Designing a nanobody against a TonB C-terminal domain

The nanobody covers an exposed strand and neighboring loops, including the start of the chain, on a TonB C-terminal domain-containing protein from unclassified Elusimicrobiota. All complexes here are computer models, and every binding outcome is a prediction drawn from them rather than a measurement.

Target sequence: MGNRRILKRVSPVSPDWVATRSLDLTVTVRFQVLPDGRVKPGAVIQKTSGFPDIDTRAIKALSQWRFQPVEAKAGAAEVWGRVTFRFTS

Starting nanobody: QVQLQESGGGLVQAGGSLRLSCAASGSISSFDRLGWYRQAPGKQRELVAVISRRGTTYADSVKGRFTISRDNAKNTVYLQMDSLRPEDTAVYYCNAETDGDVSLSYWGQGTQVTVSS

This is the structural model for those sequences.
Amino acid sequence: MGNRRILKRVSPVSPDWVATRSLDLTVTVRFQVLPDGRVKPGAVIQKTSGFPDIDTRAIKALSQWRFQPVEAKAGAAEVWGRVTFRFTS
Amino acid sequence: QVQLQESGGGLVQAGGSLRLSCAASGSISSFDRLGWYRQAPGKQRELVAVISRRGTTYADSVKGRFTISRDNAKNTVYLQMDSLRPEDTAVYYCNAETDGDVSLSYWGQGTQVTVSS
């Protein structure tokens, strides 16, 4: 009941060099969820993968996620999310 | 979506007590962590107390003086604040969080606590 459902998840596209180099990368992103279910622009990298291209791909994928909409109310609780994306071969 | 509303803040003299309440619009038993944070002017928000399945945790600065508790039937989280000091002056925020591959964190609007000397 307390959680907003994820209606659409989009996985980031892994570039070929991750597999070629046999890397296992993670990136952790903090974001806000808007009442209409969109991810608010301006998501922040909490823990970088060490590669800007990977971090950017994670944010791009996250921006396409959709959460269950809720009624917008003045004074509504802030909803923050945290997700770790993994890029593997 | 759960909404969190803090209450019980106010002005109190040093040495006094206050009890903060955080009313949730839904079941608080569905959250993995429930907590109180505070933010003084010009400072970053800091953890005060958290209650989870593993028990409770307190910031060192409040141990022995503050007690976090919950009432699942009333969907309410409490912070009992005793032996208050001027340095406890801050806006106190209620927080509820789930664990998982995607973690969602919900924050209330805050309630002002002012401790005068």

Residues are numbered sequentially along each chain, not by an antibody scheme. Every substitution is in the binder, and each mutant is built on and compared with the reference, the best design so far.

1. Q: What happens with G26E in CDR1 and Y106N in CDR3? A: Predicted binding is weaker, and the mutant has no reliable pose. Binder Gly26 makes no lasting contact, whereas Tyr106 hydrogen-bonds to the backbone of target Gly2 and Arg4 and rests against both and Val79. Losing that ring is a plausible cause, though the substitutions are not separated.

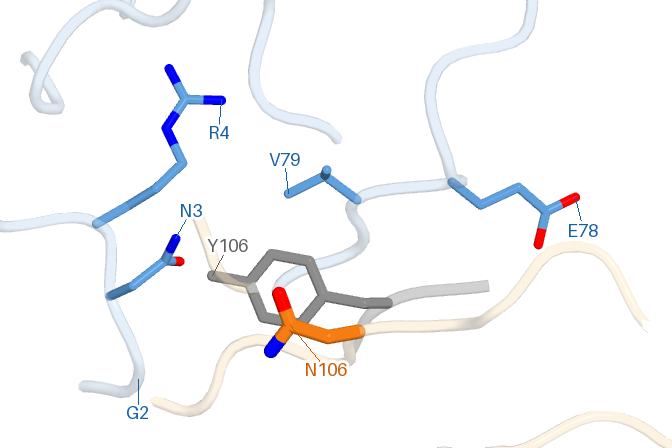
Y106N near target Gly2, Arg4 and Val79, with the old side chain gray, the new one orange and target residues blue. Here and below, any dashes link polar atoms that lie close in one sampled model; only those that persist from model to model count as bonds in the text.

2. Q: How does F31L in CDR1 fare alongside L104K in CDR3? A: The pair is predicted to impair binding severely, leaving the placement uncertain. In the reference, binder Phe31 lies against target Gly2, and Leu104 against target Arg4. Lysine would bring a positive charge near that arginine, but either change could be responsible.

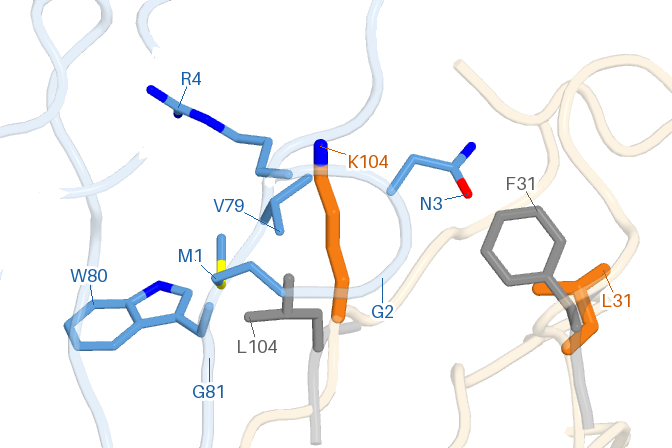
L104K and F31L with target Met1, Gly2, Arg4 and Val79.

3. Q: Suppose CDR3 takes both L104S and Y106I? A: This mutant scores far below the reference and cannot be docked with confidence. Serine shrinks the side chain that meets target Arg4, while isoleucine lacks the ring and hydroxyl that tyrosine offers the target's N-terminal loop. Both losses may matter.

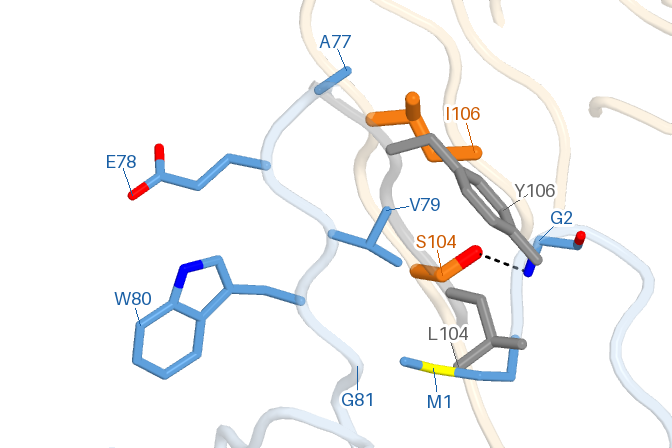
L104S and Y106I with target Gly2, Val79 and Trp80.

4. Q: What about D101L with V102E, earlier in CDR3? A: The combination is predicted to be strongly deleterious, and no dependable pose emerges. Binder Asp101 forms a salt bridge with target Arg9, while Val102 sits against target Ile6, Trp65 and Val83. The pair removes a charge from beside the arginine and puts one at a hydrophobic patch, probably a poor exchange.

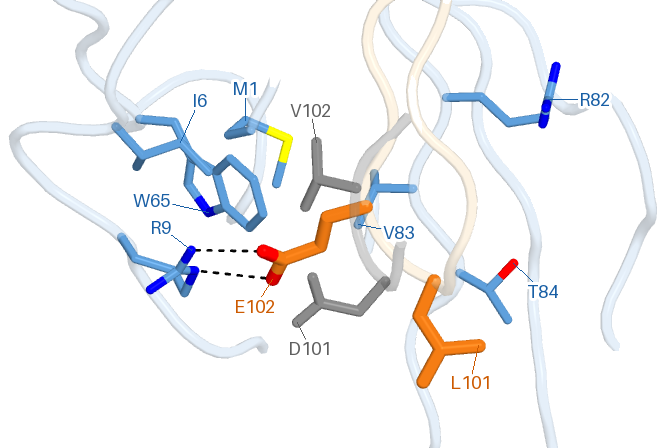
V102E and D101L with target Ile6, Arg9, Trp65 and Val83.

5. Q: How do L104I and Y106H compare with the reference? A: They score below it, with an unreliable pose. Isoleucine stays hydrophobic and histidine stays aromatic, but the branching and reach differ. The surface around target Arg4 and Val79 may be sensitive to shape at either position.

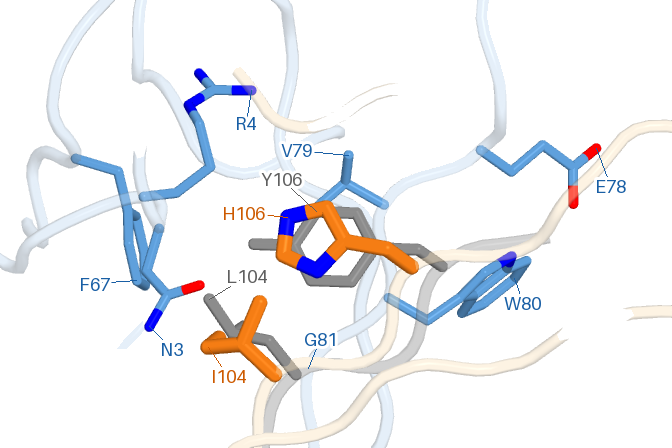
Y106H and L104I with target Asn3, Arg4 and Val79.

6. Q: What does Y106D do alone? A: Predicted binding is much weaker, and the model cannot settle on a placement. This isolates binder Tyr106. Although aspartate might seem a good partner for target Arg4, the tyrosine bonds to backbone atoms and covers Gly2 and Val79, jobs a short carboxylate probably cannot take over.

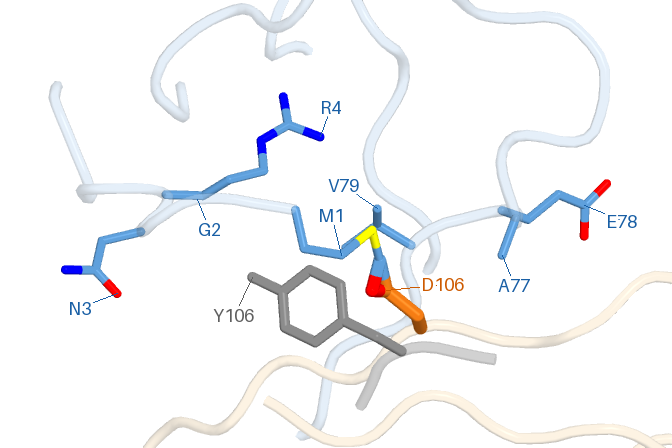
Y106D with target Gly2, Arg4 and Val79.

7. Q: And V102S by itself? A: It is predicted to impair binding greatly, again without a trustworthy pose. Serine is smaller and more polar than the valine that meets target Ile6, Trp65 and Val83. The patch appears to need nonpolar cover, which would also fit the result of the mutant containing V102E.

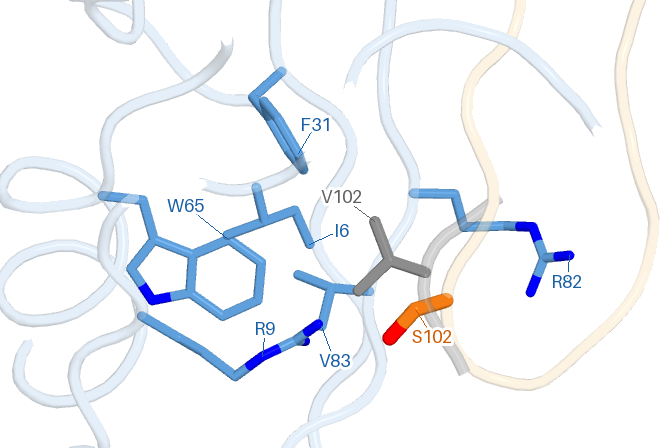
V102S with target Ile6, Trp65 and Val83.

8. Q: What follows from S103P, in the middle of CDR3? A: It is predicted to improve binding, and this mutant becomes the reference. Like serine, proline lies against target Arg82 and shares a backbone hydrogen bond with it, necessarily through its own carbonyl. Binder Val102 gains contact with target Phe31, while binder Gln1, Phe31 and Gln109 lose packing against target Arg4, Gly2 and Gly75, respectively. Restricting the backbone may help hold CDR3 in a suitable shape.

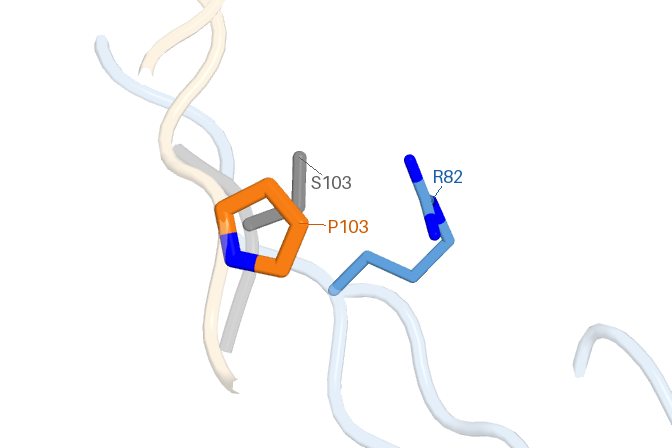
S103P beside target Arg82.

9. Q: What is the effect of L104W? A: The mutant scores below the reference. Leucine now touches target Arg4 and Val79; tryptophan keeps these and adds Asn3, Phe31, Val33, Phe67, Trp80 and Gly81. Binder Tyr106 gains packing on target Gly2, but framework Gln1 loses its hydrogen bond to target Arg4. The wider contact does not explain the decline, and Leu104 stays.

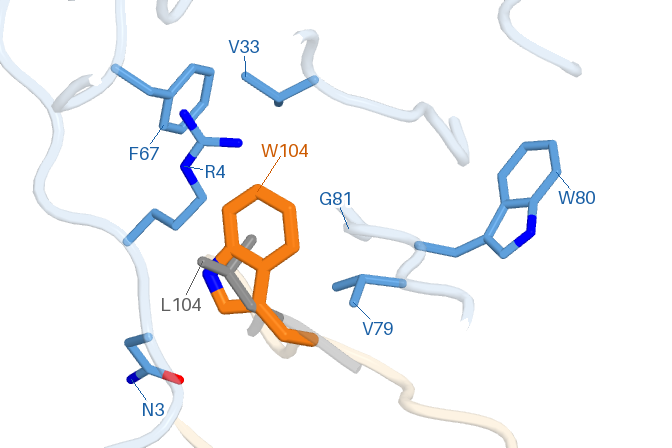
L104W with target Arg4, Val33, Phe67 and Val79.

10. Q: What about L104S at the same position? A: It is predicted to be highly deleterious, and the pose becomes uncertain. With no accompanying substitution, the loss belongs to this position. A small polar side chain probably cannot replace leucine against target Val79 and the long side chain of Arg4.

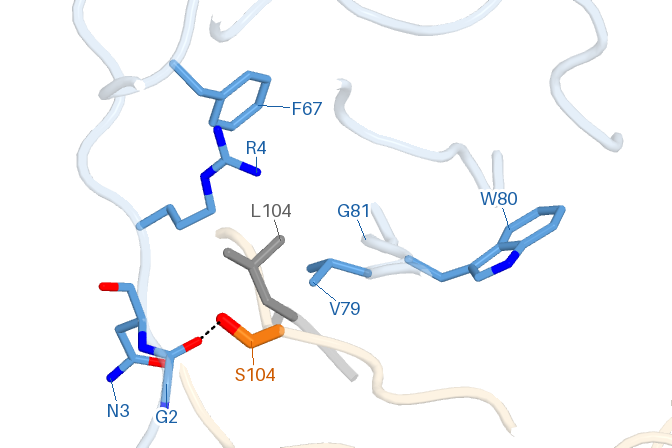
L104S with target Arg4, Phe67 and Val79.

11. Q: How does the binder respond to D101G? A: Predicted binding is weaker. The salt bridge to target Arg9 disappears, and glycine only grazes target Arg82 and Val83, although framework Gln109 regains contact with target Gly75. Glycine offers no side chain in exchange for the lost interaction and may also loosen the loop.

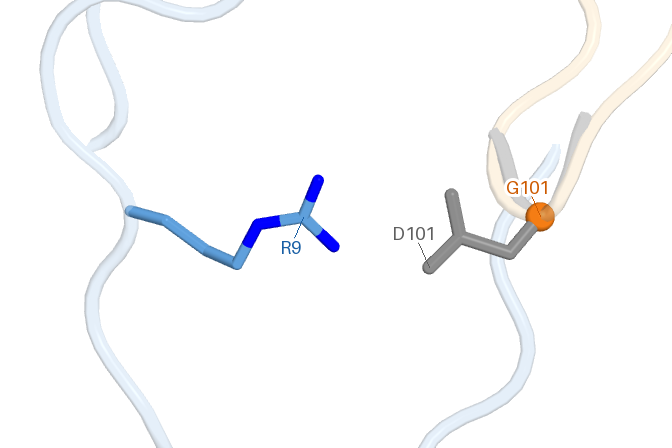
D101G beside target Arg9.

12. Q: What if D101E and L104W are made together? A: The pair is predicted to be beneficial, and both enter the reference. Glutamate keeps the salt bridge with target Arg9, and tryptophan makes the same broad contacts as before. Binder Val2 gains packing on target Met1 and a backbone bond with Ala77, and binder Thr98 meets target Gly2. Binder Gln1 loses its bond to target Arg4, and Val102 leaves target Ile6 and Trp65. Since L104W alone scores lower, glutamate makes the difference in this setting, perhaps by reaching Arg9 while the loop accommodates the larger ring. D101E is not tested alone.

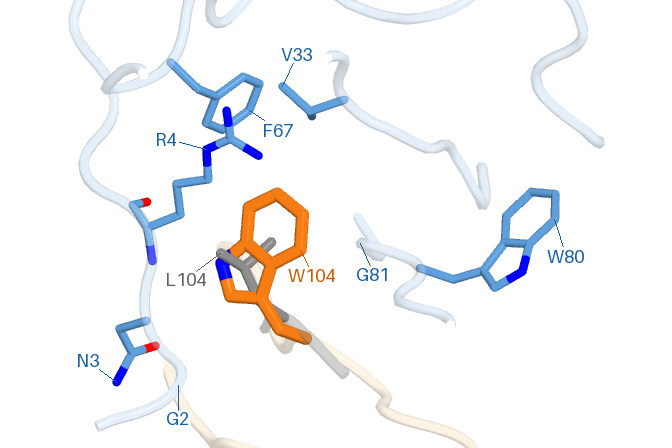
L104W with target Asn3, Arg4, Val33, Phe67 and Trp80.

13. Q: What comes of S27T in CDR1? A: It is predicted to impair binding. Serine just brushes target Met1, threonine makes no lasting contact, and binder Val2 also loses its hold on Met1. The added methyl group may disturb the fit around the target's N-terminus, though the evidence is thin.

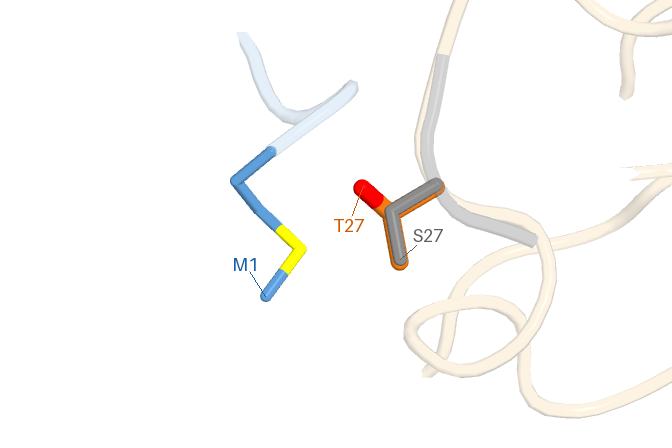
S27T near target Met1.

14. Q: How does F31L behave without a second substitution? A: It scores far below the reference. Binder Phe31 now rests on target Met1, a contact leucine does not sustain. Binder Val2 loses its Met1 packing and its backbone bond to target Ala77, and Thr98 loses its packing on target Gly2. The aromatic ring seems to support this whole corner of the interface.

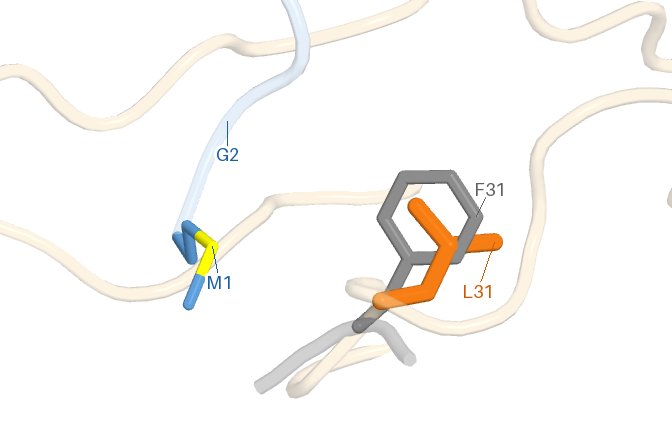
F31L with target Met1 and Gly2.

15. Q: What does S105V do in CDR3? A: Predicted binding is far weaker, with no convincing pose. Binder Ser105 pairs with target Trp80 through a backbone hydrogen bond, which valine could also make in principle. Its bulk or missing hydroxyl may be at fault, but the contacts cannot tell us.

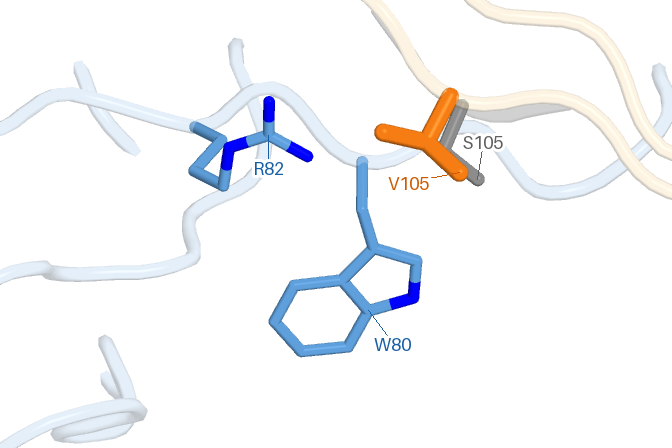
S105V with target Trp80 and Arg82.

16. Q: Now consider T98S with S105A, both in CDR3: what results? A: The pair is predicted to be strongly deleterious. Ser98 keeps threonine's hydrogen bond to target Asn3 but loses the packing on Gly2 and Asn3, while Ala105 keeps the backbone bond to target Trp80. Binder Val2 and Val102 lose contact with target Met1 and Val83, respectively. Preserving those hydrogen bonds is not enough, though neither substitution can be singled out.

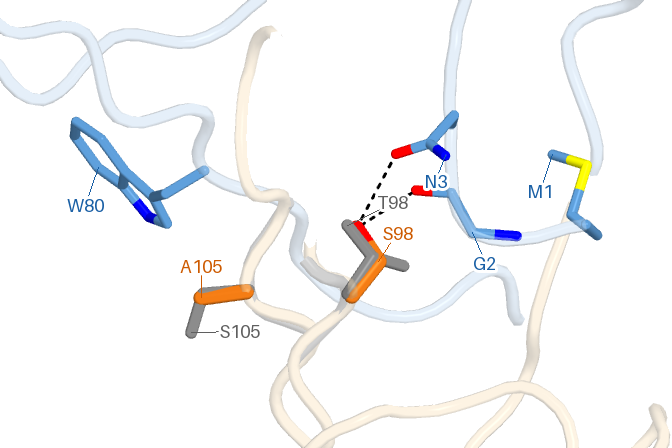
T98S and S105A with target Gly2, Asn3 and Trp80.

17. Q: How does E101F fare? A: It is predicted to be roughly neutral, so Glu101 stays. Phenylalanine gives up the salt bridge and instead lies against target Ile6, Arg9 and Trp65. Packing apparently compensates for charge pairing here, an option glycine lacks.

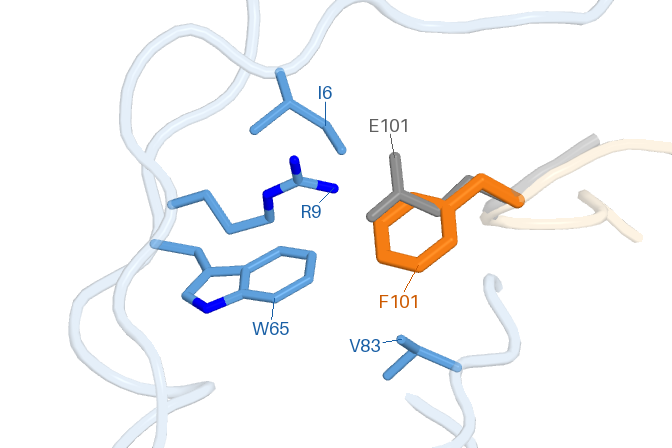
E101F with target Ile6, Arg9 and Trp65.

18. Q: What happens when P103T is introduced? A: Predicted binding is stronger, and threonine joins the reference. It retains both the backbone bond and the packing with target Arg82. Nearby, binder Glu101 adds packing on target Arg9 and Val102 on target Gly81, while binder Ser30 meets target Met1. Like proline, threonine restricts the backbone more than serine, and its preference for strands may suit this pairing better still.

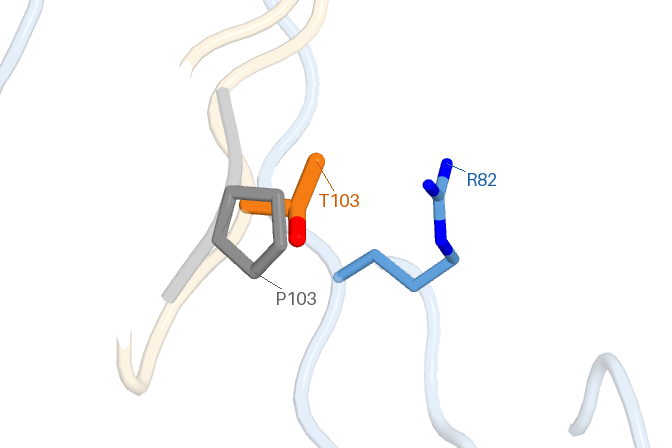
P103T beside target Arg82.

19. Q: What about R33K in CDR1 with T98I in CDR3? A: The mutant scores about level with the reference, and neither substitution is kept. Neither arginine nor lysine at binder position 33 holds a steady target contact. Isoleucine keeps threonine's packing on target Gly2 but loses the Asn3 packing and hydrogen bond. Binder Ser30 lets go of target Met1, and Gln1 of target Val70. Why these losses cost so little is unclear.

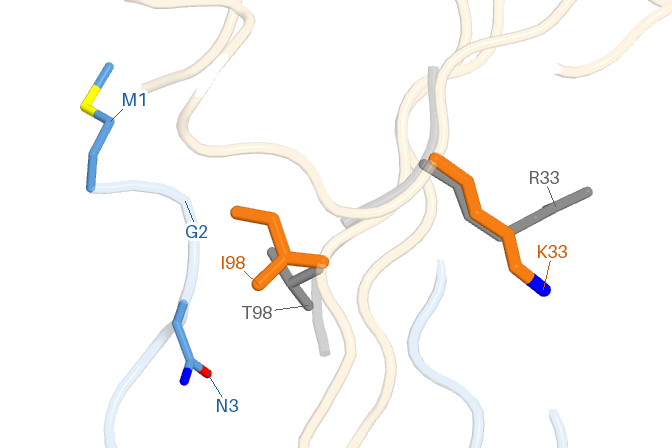
T98I and R33K with target Met1, Gly2 and Asn3.

The best design is mutant 18, which differs from the start by D101E, S103T and L104W. Its predicted binding is much stronger than that of the starting nanobody, and its interface is modeled with confidence.

Final nanobody: QVQLQESGGGLVQAGGSLRLSCAASGSISSFDRLGWYRQAPGKQRELVAVISRRGTTYADSVKGRFTISRDNAKNTVYLQMDSLRPEDTAVYYCNAETDGEVTWSYWGQGTQVTVSS

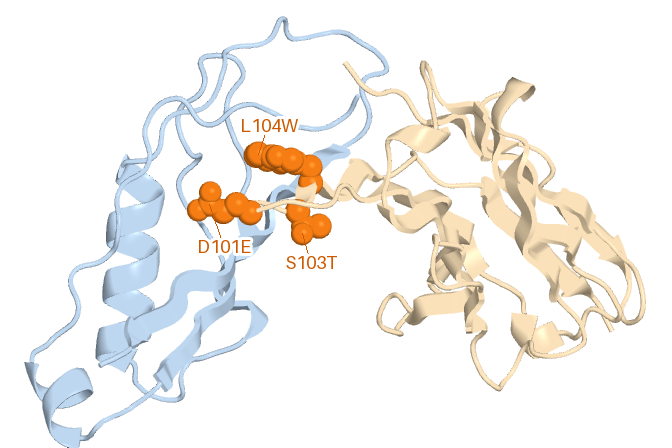
The whole final complex, with the target pale blue, the binder pale orange and side chains that differ from the start as orange spheres.

What does this target want? The predictions favor a binder that runs along its exposed strand, with Thr103, Ser105 and framework Trp107 making backbone bonds to target Arg82, Trp80 and Glu78, and Glu97 forming a salt bridge with Arg82. At binder position 103, they rank threonine above proline and proline above serine.

They also favor hydrophobic side chains at binder positions 102 and 104: valine against target Phe31, Phe67 and Val83, and tryptophan between the N-terminal loop and the strand, though it improves on leucine only in the mutant that also has Glu101. Position 101 does well with a side chain that engages target Arg9, through either glutamate's charge or phenylalanine's ring. The target's N-terminal residues are best served by the aromatic rings of binder Phe31 and Tyr106.

The predictions argue against serine at 102 or 104, aspartate at 106, glycine at 101, leucine at 31, threonine at 27 and valine at 105. Thr98 and Ser105 are safest retained, since trimming them together is predicted to be very costly.